Mutating an antibody Fv against a fungal glutaredoxin

The target was a fungal glutaredoxin: MFRPHMMLRSGLAGARRMLSTEMKSALDSAVSSAPVVLFMKGTPEQPQCGFSRNTIQILGYQGVDPKKFAAYNVLEDPELRNGIKEYSSWPTIPQLYINKEFIGGHDIVVSMSESGELADLLEKEDVLVEE

The starting Fv, numbered sequentially along each chain: VH: QVQLVQSGAEVKKPGSSVKVSCKASGYNILRGVMHWVRQAPGQGLEWIGYIITNFGFREYNQKFKDKATITADESTNTAYMELSSLRSEDTAVYYCARELNGIFYWGQGTLVTVSS VL: DIQMTQSPSTLSASVGDRVTITCSASSSVKYLHWYQQKPGKAPKLLIYTNDKLASGVPARFSGSGSGTEFTLTISSLQPDDFATYYCHQFNLNSSTFGQGTKVEVK

Predicted complex (target, then binder):
Amino acid sequence: MFRPHMMLRSGLAGARRMLSTEMKSALDSAVSSAPVVLFMKGTPEQPQCGFSRNTIQILGYQGVDPKKFAAYNVLEDPELRNGIKEYSSWPTIPQLYINKEFIGGHDIVVSMSESGELADLLEKEDVLVEE
Amino acid sequence: QVQLVQSGAEVKKPGSSVKVSCKASGYNILRGVMHWVRQAPGQGLEWIGYIITNFGFREYNQKFKDKATITADESTNTAYMELSSLRSEDTAVYYCARELNGIFYWGQGTLVTVSS
Amino acid sequence: DIQMTQSPSTLSASVGDRVTITCSASSSVKYLHWYQQKPGKAPKLLIYTNDKLASGVPARFSGSGSGTEFTLTISSLQPDDFATYYCHQFNLNSSTFGQGTKVEVK
């Protein structure tokens, strides 16, 4: 059973600026929790920003299998929000991972969707709903 | 062959609600987008909204946000649209439509008549 | 929201006539589709993606246009072609139909 939300415990004061061992381990686990992982503001059912809403909308439209998908709501955990930005070296939310590889944020997902590259990638990685 | 079969015609009183079903066969409803469209007698086609079934993501025409509720049931491969607080101007044929690459593939339509 | 305006709203024509219907969008539309509808029936796809003929649709139907201006043409109207025609666009945020063009017997 897949847990779509990860609660991280508050650490030492310095952990917010650097990835602690505990935070890195938690993020490695989150990124590995499904073939398709999205760090977003809000949930797939109730996105809390337009970029997160558009990203989940694109993934759903492409036919991503919900059994192969996990979303993590960074608004419930400030350490997660800051940690994932350091983990990816990417300054914004949302962040999309496919098979542990960071794919990009909102603008990259939109660009890949418009070019057909996203559809090709999702099919190649076998993460679409089967007919 | 892909088919959408809708529930039968309904006659309803003002103030009541109705739930129209749209059973899909020949494909997995989780694989795609299901739209609802209405057509009042003698009028054009009016988009109500859709559901992206695999994530339960819904989008509505602003006109229908407080009127329509679109849902889906994966286990029965069926989409639903519920209309609340029915009024006489809600009398229309209601269509479900599977969308694939921007193209609609329509059910047969369900006449909902709201009459006192 | 993208507004879609068809012209004309009603068109009287005879068998054999060349019929042209236009669809104007309030902002640019990438993919535009055309449907035919007869009374009591669901709409039927005629043209998809601006100019591609749907399976089983007679070659007398054609579509053209891009951006904000699109045209459906029937090169030689047949008795089966008296119907109402709708242009349609969809993006992830909304779906818009034109108000329809009724083609009726002159």

Nothing was measured at the bench; all structures and effects on binding are a model's predictions.

For the first mutant, VL N93D, predicted affinity stayed about level with that of the starting design. The asparagine in CDR-L3 had only grazed target Q57, whereas the aspartate formed a salt bridge with target R53. An exposed ion pair may earn little more than it costs to strip of water. The starting design remained the running best.

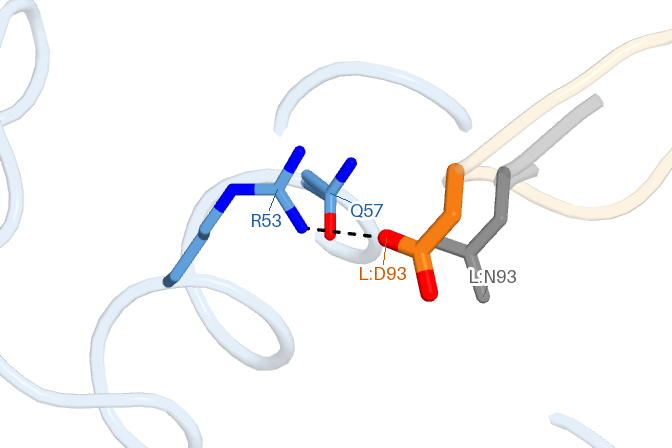
VL N93D beside target R53 and Q57, with the old side chain in gray, the new one in orange and target residues in blue. Dashes in these pictures mark polar contacts in a single prediction; the text counts only contacts that most of the models share.

Against the running best, VH Y50L with VL L92I was predicted to make a much poorer binder. Leucine in CDR-H2 could not replace the tyrosine's hydrogen bond to target Q57. In CDR-L3, isoleucine kept the backbone hydrogen bond to Q57 and the contact with target I58, but traded target Y61 for target N54. Either loss could have mattered, and both mutations were dropped.

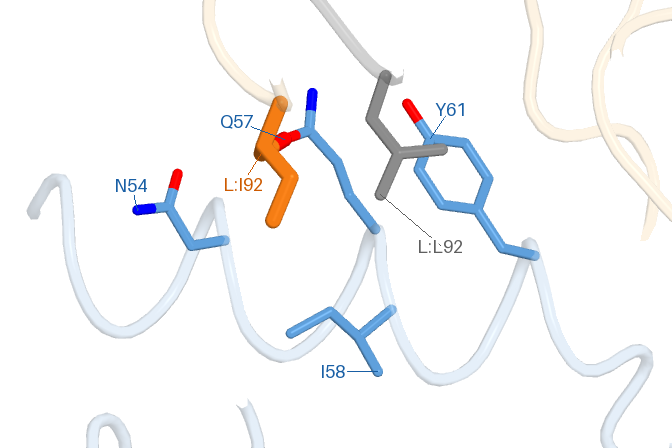
VL L92I with target N54, Q57, I58 and Y61.

With VH I52V, the complex was predicted to form less readily. Isoleucine had lain against target G60 and Y61, and valine, one carbon smaller, reached only G60. Glycine leaves a helix surface open for a partner to cover, and I suspect valine was too small for the job. Isoleucine stayed.

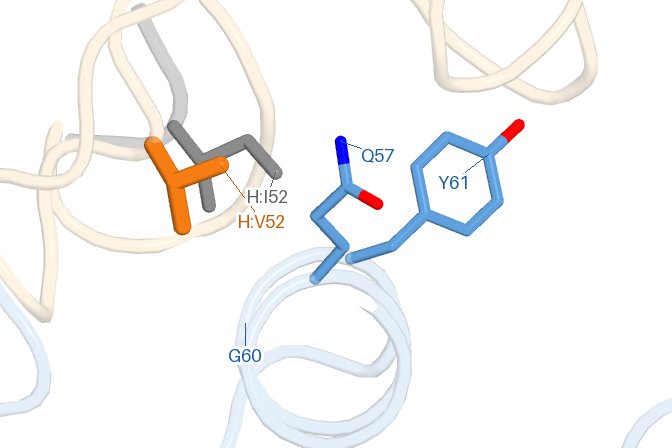
VH I52V with target Q57, G60 and Y61.

My reading of the prediction for VH E59S was that it left binding about unchanged. The CDR-H2 glutamate's salt bridge to target R53 became a serine hydrogen bond to the same arginine. A neutral polar partner apparently served as well as a charged one, and the running best stood.

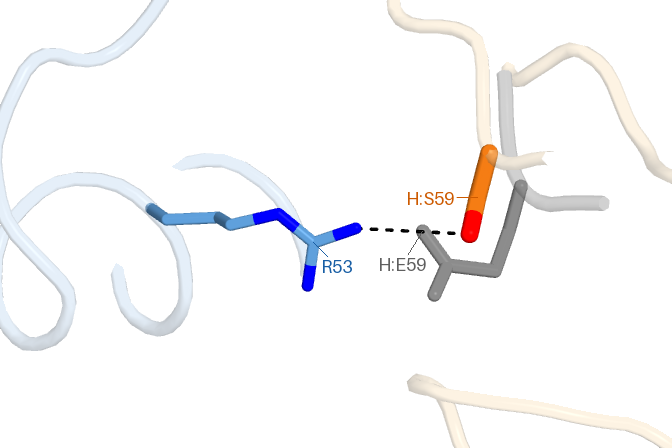
VH E59S with target R53.

For the mutant combining VH F57Y and VL L92Y, predicted affinity rose. VH Y57 kept the phenylalanine's contacts with target R53, I56 and Q57 and extended to target P47. VL Y92 retained the backbone hydrogen bond to Q57 and lay against Q57, I58 and Y61, as leucine had. Nearby, VL N93 gained a hydrogen bond to Q57, and VH F55 exchanged target P66 for P44. Tyrosine offers a broad face with a tip that tolerates water, which may suit this partly polar surface. Neither mutation could take sole credit, and both entered the new running best.

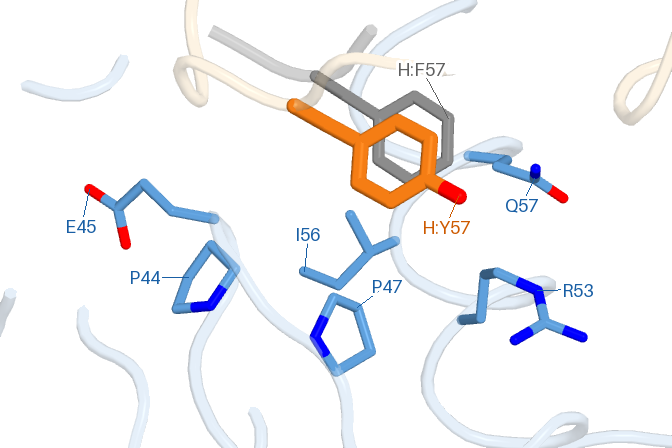
VH F57Y with target P44, E45, P47, R53, I56 and Q57.

VH Y57E was predicted to leave the Fv a far poorer binder than the running best. The model could no longer place it reliably, so there were no new contacts to read. Glutamate might have paired with target R53, but I infer that the ring spanning target P47, R53, I56 and Q57 was worth much more. Tyrosine was retained.

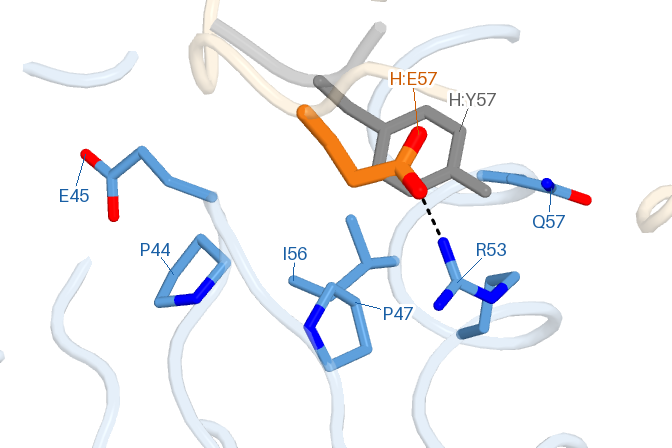
VH Y57E with target P44, E45, P47, R53, I56 and Q57.

When the binder took on VH N54M and VH Y57Q, the complex was predicted to form far less readily. Again no trustworthy arrangement emerged. The asparagine had hydrogen-bonded to the backbone of target G60 and V64, at the end of the helix, which methionine's side chain could not be expected to do, and glutamine removed the ring at VH 57. Either might have sufficed, and neither was kept.

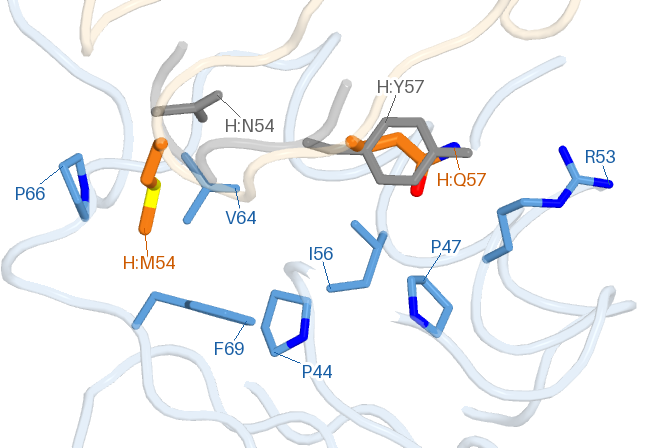
VH N54M and VH Y57Q with target P44, P47, R53, I56, V64, P66 and F69.

As I read the model, VH V33W with the reversion VL Y92L weakened binding. Tryptophan in CDR-H1 added target Q57 to the valine's contact with target Y61, but the leucine held only Q57, letting go of I58 and Y61. VL W90's predecessor F90 also lost Y61, and VH Y57 lost Q57. Since leucine had reached I58 and Y61 in the starting design, the bulky tryptophan may have displaced its neighbours, though the pair was not separated. Both were discarded.

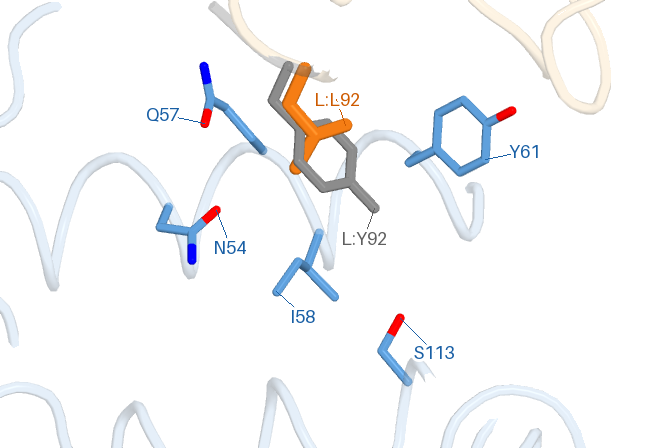
VL Y92L with target N54, Q57, I58, Y61 and S113.

For the VH I52F and VH F55L mutant, predicted affinity rose above the running best. Isoleucine at VH 52 had by now been touching target Q57 and G60, and phenylalanine added Y61. Leucine at VH 55 gave up target P44 and V64 but kept the largely hydrophobic patch of I56, L59, G60 and F69. VH N101 gained a backbone hydrogen bond to Y61, while VH Y50 lost its bond to Q57, so that bond was evidently dispensable here. Moving bulk from one CDR-H2 position to the other may have seated the loop better on the helix. The pair was carried forward together.

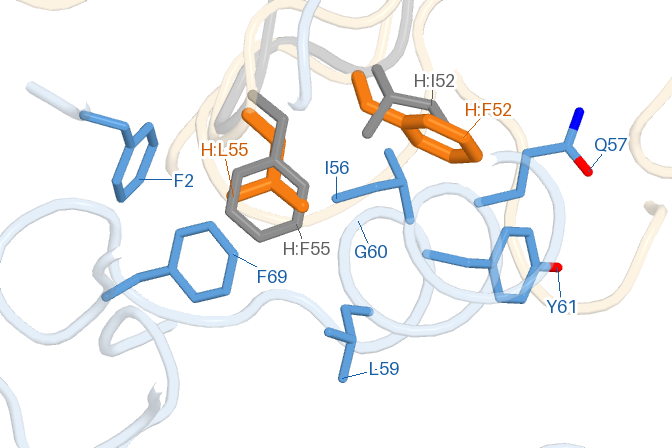
VH I52F and VH F55L with target F2, I56, Q57, L59, G60, Y61 and F69.

Against this running best, VH L30Y was predicted to give a poorer binder. Both side chains rested on target P66 and V129, so the contacts did not explain the decline. The CDR-H1 leucine stayed.

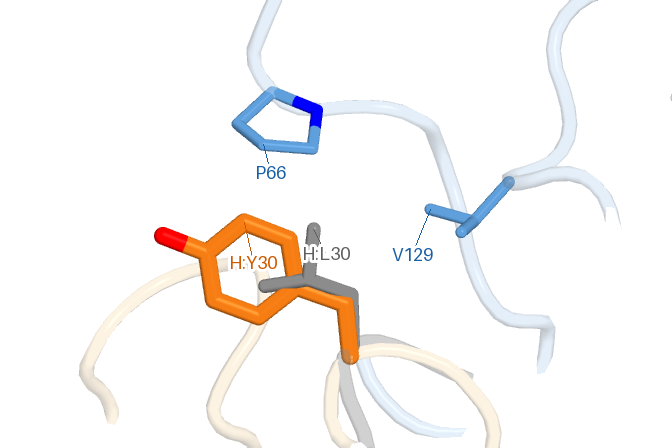
VH L30Y with target P66 and V129.

With VL Y92V, the modelled complex formed less readily. Valine still touched target Q57 but lost the backbone hydrogen bond to it, along with target I58 and Y61. VL F90 came away from Y61 too, and VH Y57 lost a hydrogen bond to Q57. A short, branched side chain probably could not span this stretch of helix, and tyrosine was kept.

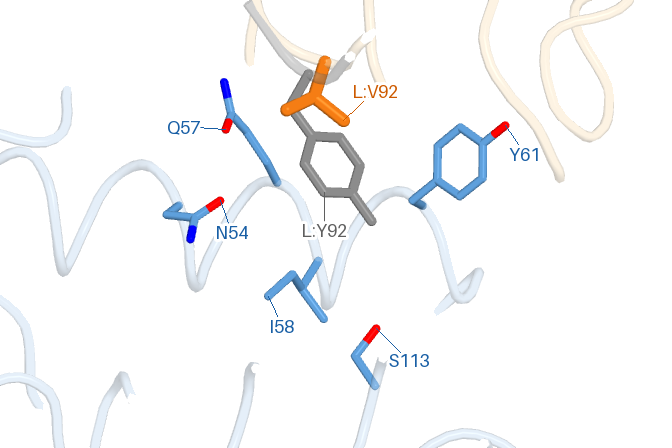
VL Y92V with target N54, Q57, I58, Y61 and S113.

I took the prediction for VH Y50S with VH L55H to mean greatly weakened binding. The tyrosine had been only brushing target Q57, and serine made no lasting contact. Histidine touched target P44 and I56 and hydrogen-bonded to the I56 backbone, but abandoned L59, G60 and F69. A polar ring seems a poor substitute on that greasy patch, although removing VH Y50 may also have unsettled the neighbouring side chains. Neither mutation was adopted.

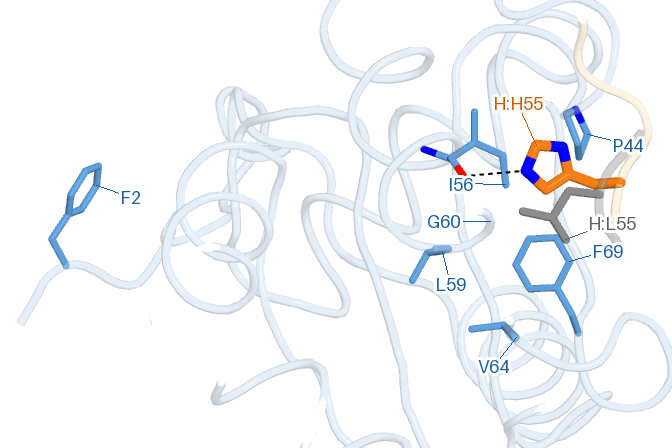
VH L55H with target F2, P44, I56, L59, G60, V64 and F69.

For VH N28D combined with VH N54E, predicted affinity fell steeply. The model found no dependable placement for this mutant. VH N28 had rested on target V129, near the acidic E130 and E131, and VH N54 had bonded to the backbone of target G60 and V64. The end of a helix presents carbonyl oxygens that an amide can donate to and a carboxylate cannot, so either new charge could have been unwelcome. Both asparagines remained.

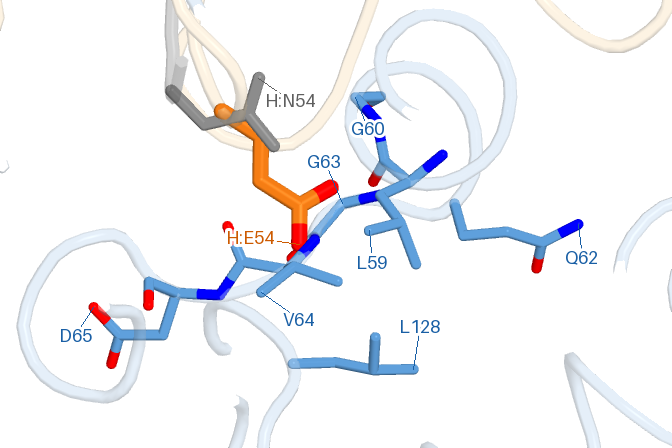
VH N54E, laid onto the earlier design's pose, with target L59, G60, Q62, G63, V64, D65 and L128.

VH L55Y was predicted to make a much poorer binder than the running best. Tyrosine kept target L59, G60 and F69 but lost I56, while VH N54 slipped off G60 and VL N93 lost its hydrogen bond to target Q57. Phenylalanine had been accommodated here earlier, so I would suspect the hydroxyl, or crowding now that VH 52 also carried a ring. Leucine was retained.

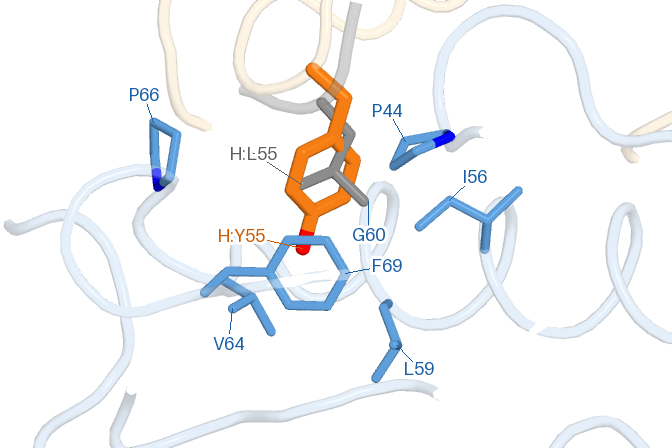
VH L55Y with target P44, I56, L59, G60, V64, P66 and F69.

With VH F52G, the complex was expected to form less readily. The ring's contacts with target Q57, G60 and Y61 vanished, and its neighbours rearranged. VH Y50 regained its hydrogen bond to Q57, and VH Y57 bonded to the G60 backbone but left target P47 and R53. Those new bonds apparently did not compensate. As with valine, less bulk here fared worse, and phenylalanine stayed.

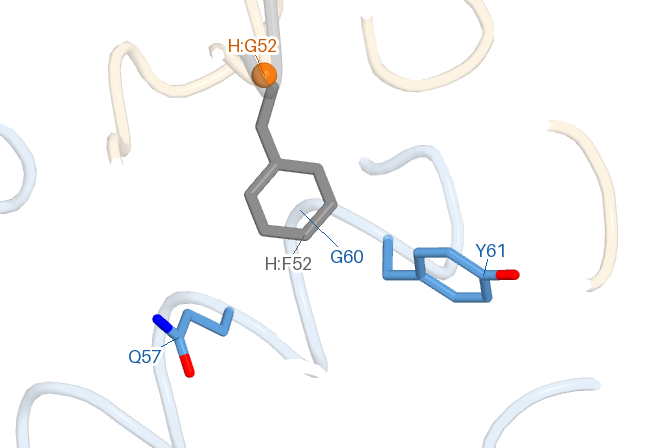
VH F52G with target Q57, G60 and Y61.

My reading of VH N101I was that it weakened predicted binding. The backbone hydrogen bond from this CDR-H3 position to target Y61 survived, leaving no explanation in the contacts. Perhaps isoleucine suited the loop's shape or exposure less well. The asparagine was kept.

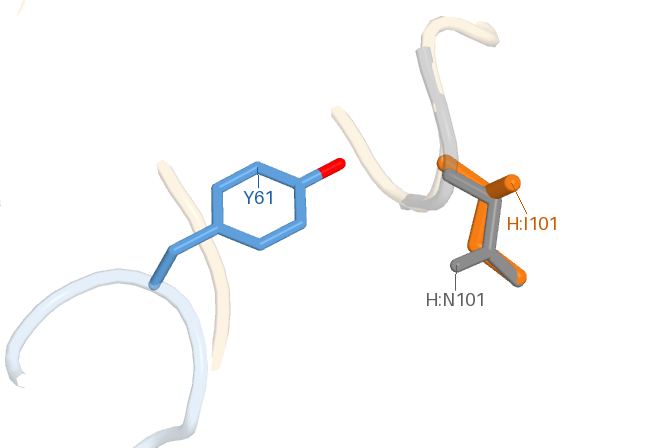
VH N101I with target Y61.

For the VL F90W mutant, predicted affinity rose. Tryptophan in CDR-L3 lay against target Y61 just as phenylalanine had, and VH V33 lost its contact with that residue. No new partner accounted for the gain, but the larger ring may have covered the tyrosine more fully. This became the running best.

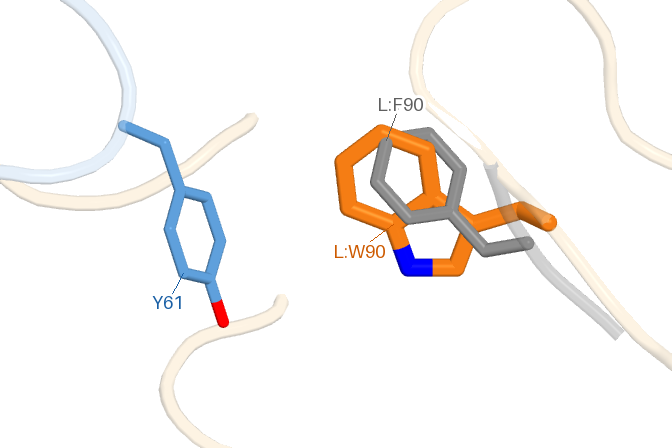
VL F90W with target Y61.

The best design overall carried VH I52F, F55L and F57Y with VL F90W and L92Y. It was predicted to bind far better than the start, with a confidently modelled interface.

Its sequence was: VH: QVQLVQSGAEVKKPGSSVKVSCKASGYNILRGVMHWVRQAPGQGLEWIGYIFTNLGYREYNQKFKDKATITADESTNTAYMELSSLRSEDTAVYYCARELNGIFYWGQGTLVTVSS VL: DIQMTQSPSTLSASVGDRVTITCSASSSVKYLHWYQQKPGKAPKLLIYTNDKLASGVPARFSGSGSGTEFTLTISSLQPDDFATYYCHQWNYNSSTFGQGTKVEVK

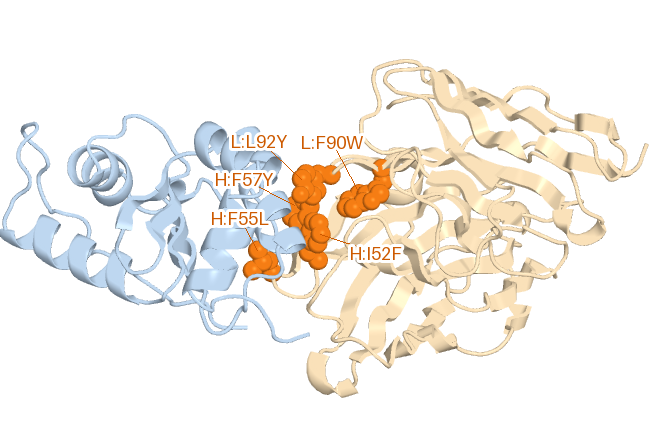
The whole final complex, with the target in pale blue, the binder in pale orange and side chains that differ from the start as orange spheres.

The predictions favored a binder that covered the target helix from R53 to Y61 with broad side chains. They preferred phenylalanine at VH 52 over target G60, an aromatic ring at VH 57 across target R53, I56 and Q57, tyrosine at VL 92 along target Q57, I58 and Y61, and tryptophan at VL 90 against Y61. Leucine at VH 55 suited the patch of target I56, L59 and F69, at least alongside VH F52, and leucine at VH 30 suited target P66 and V129. The polar anchors that persisted were VH N54, bonded to the target backbone at G60 and V64, VH E99, bonded to Y61, and the VL 92 backbone, bonded to Q57. Asparagine was also preferred to isoleucine at VH 101.

The predictions argued against shrinking VH 52, putting valine at VL 92, glutamate at VH 57, or tyrosine at VH 55 or VH 30. Every mutant replacing VH Y50 or N54 fared much worse, though always with a second mutation that could share the blame. Adding or removing a salt bridge to target R53 made little predicted difference, and the model appeared to reward close coverage of the helix more than charge pairing.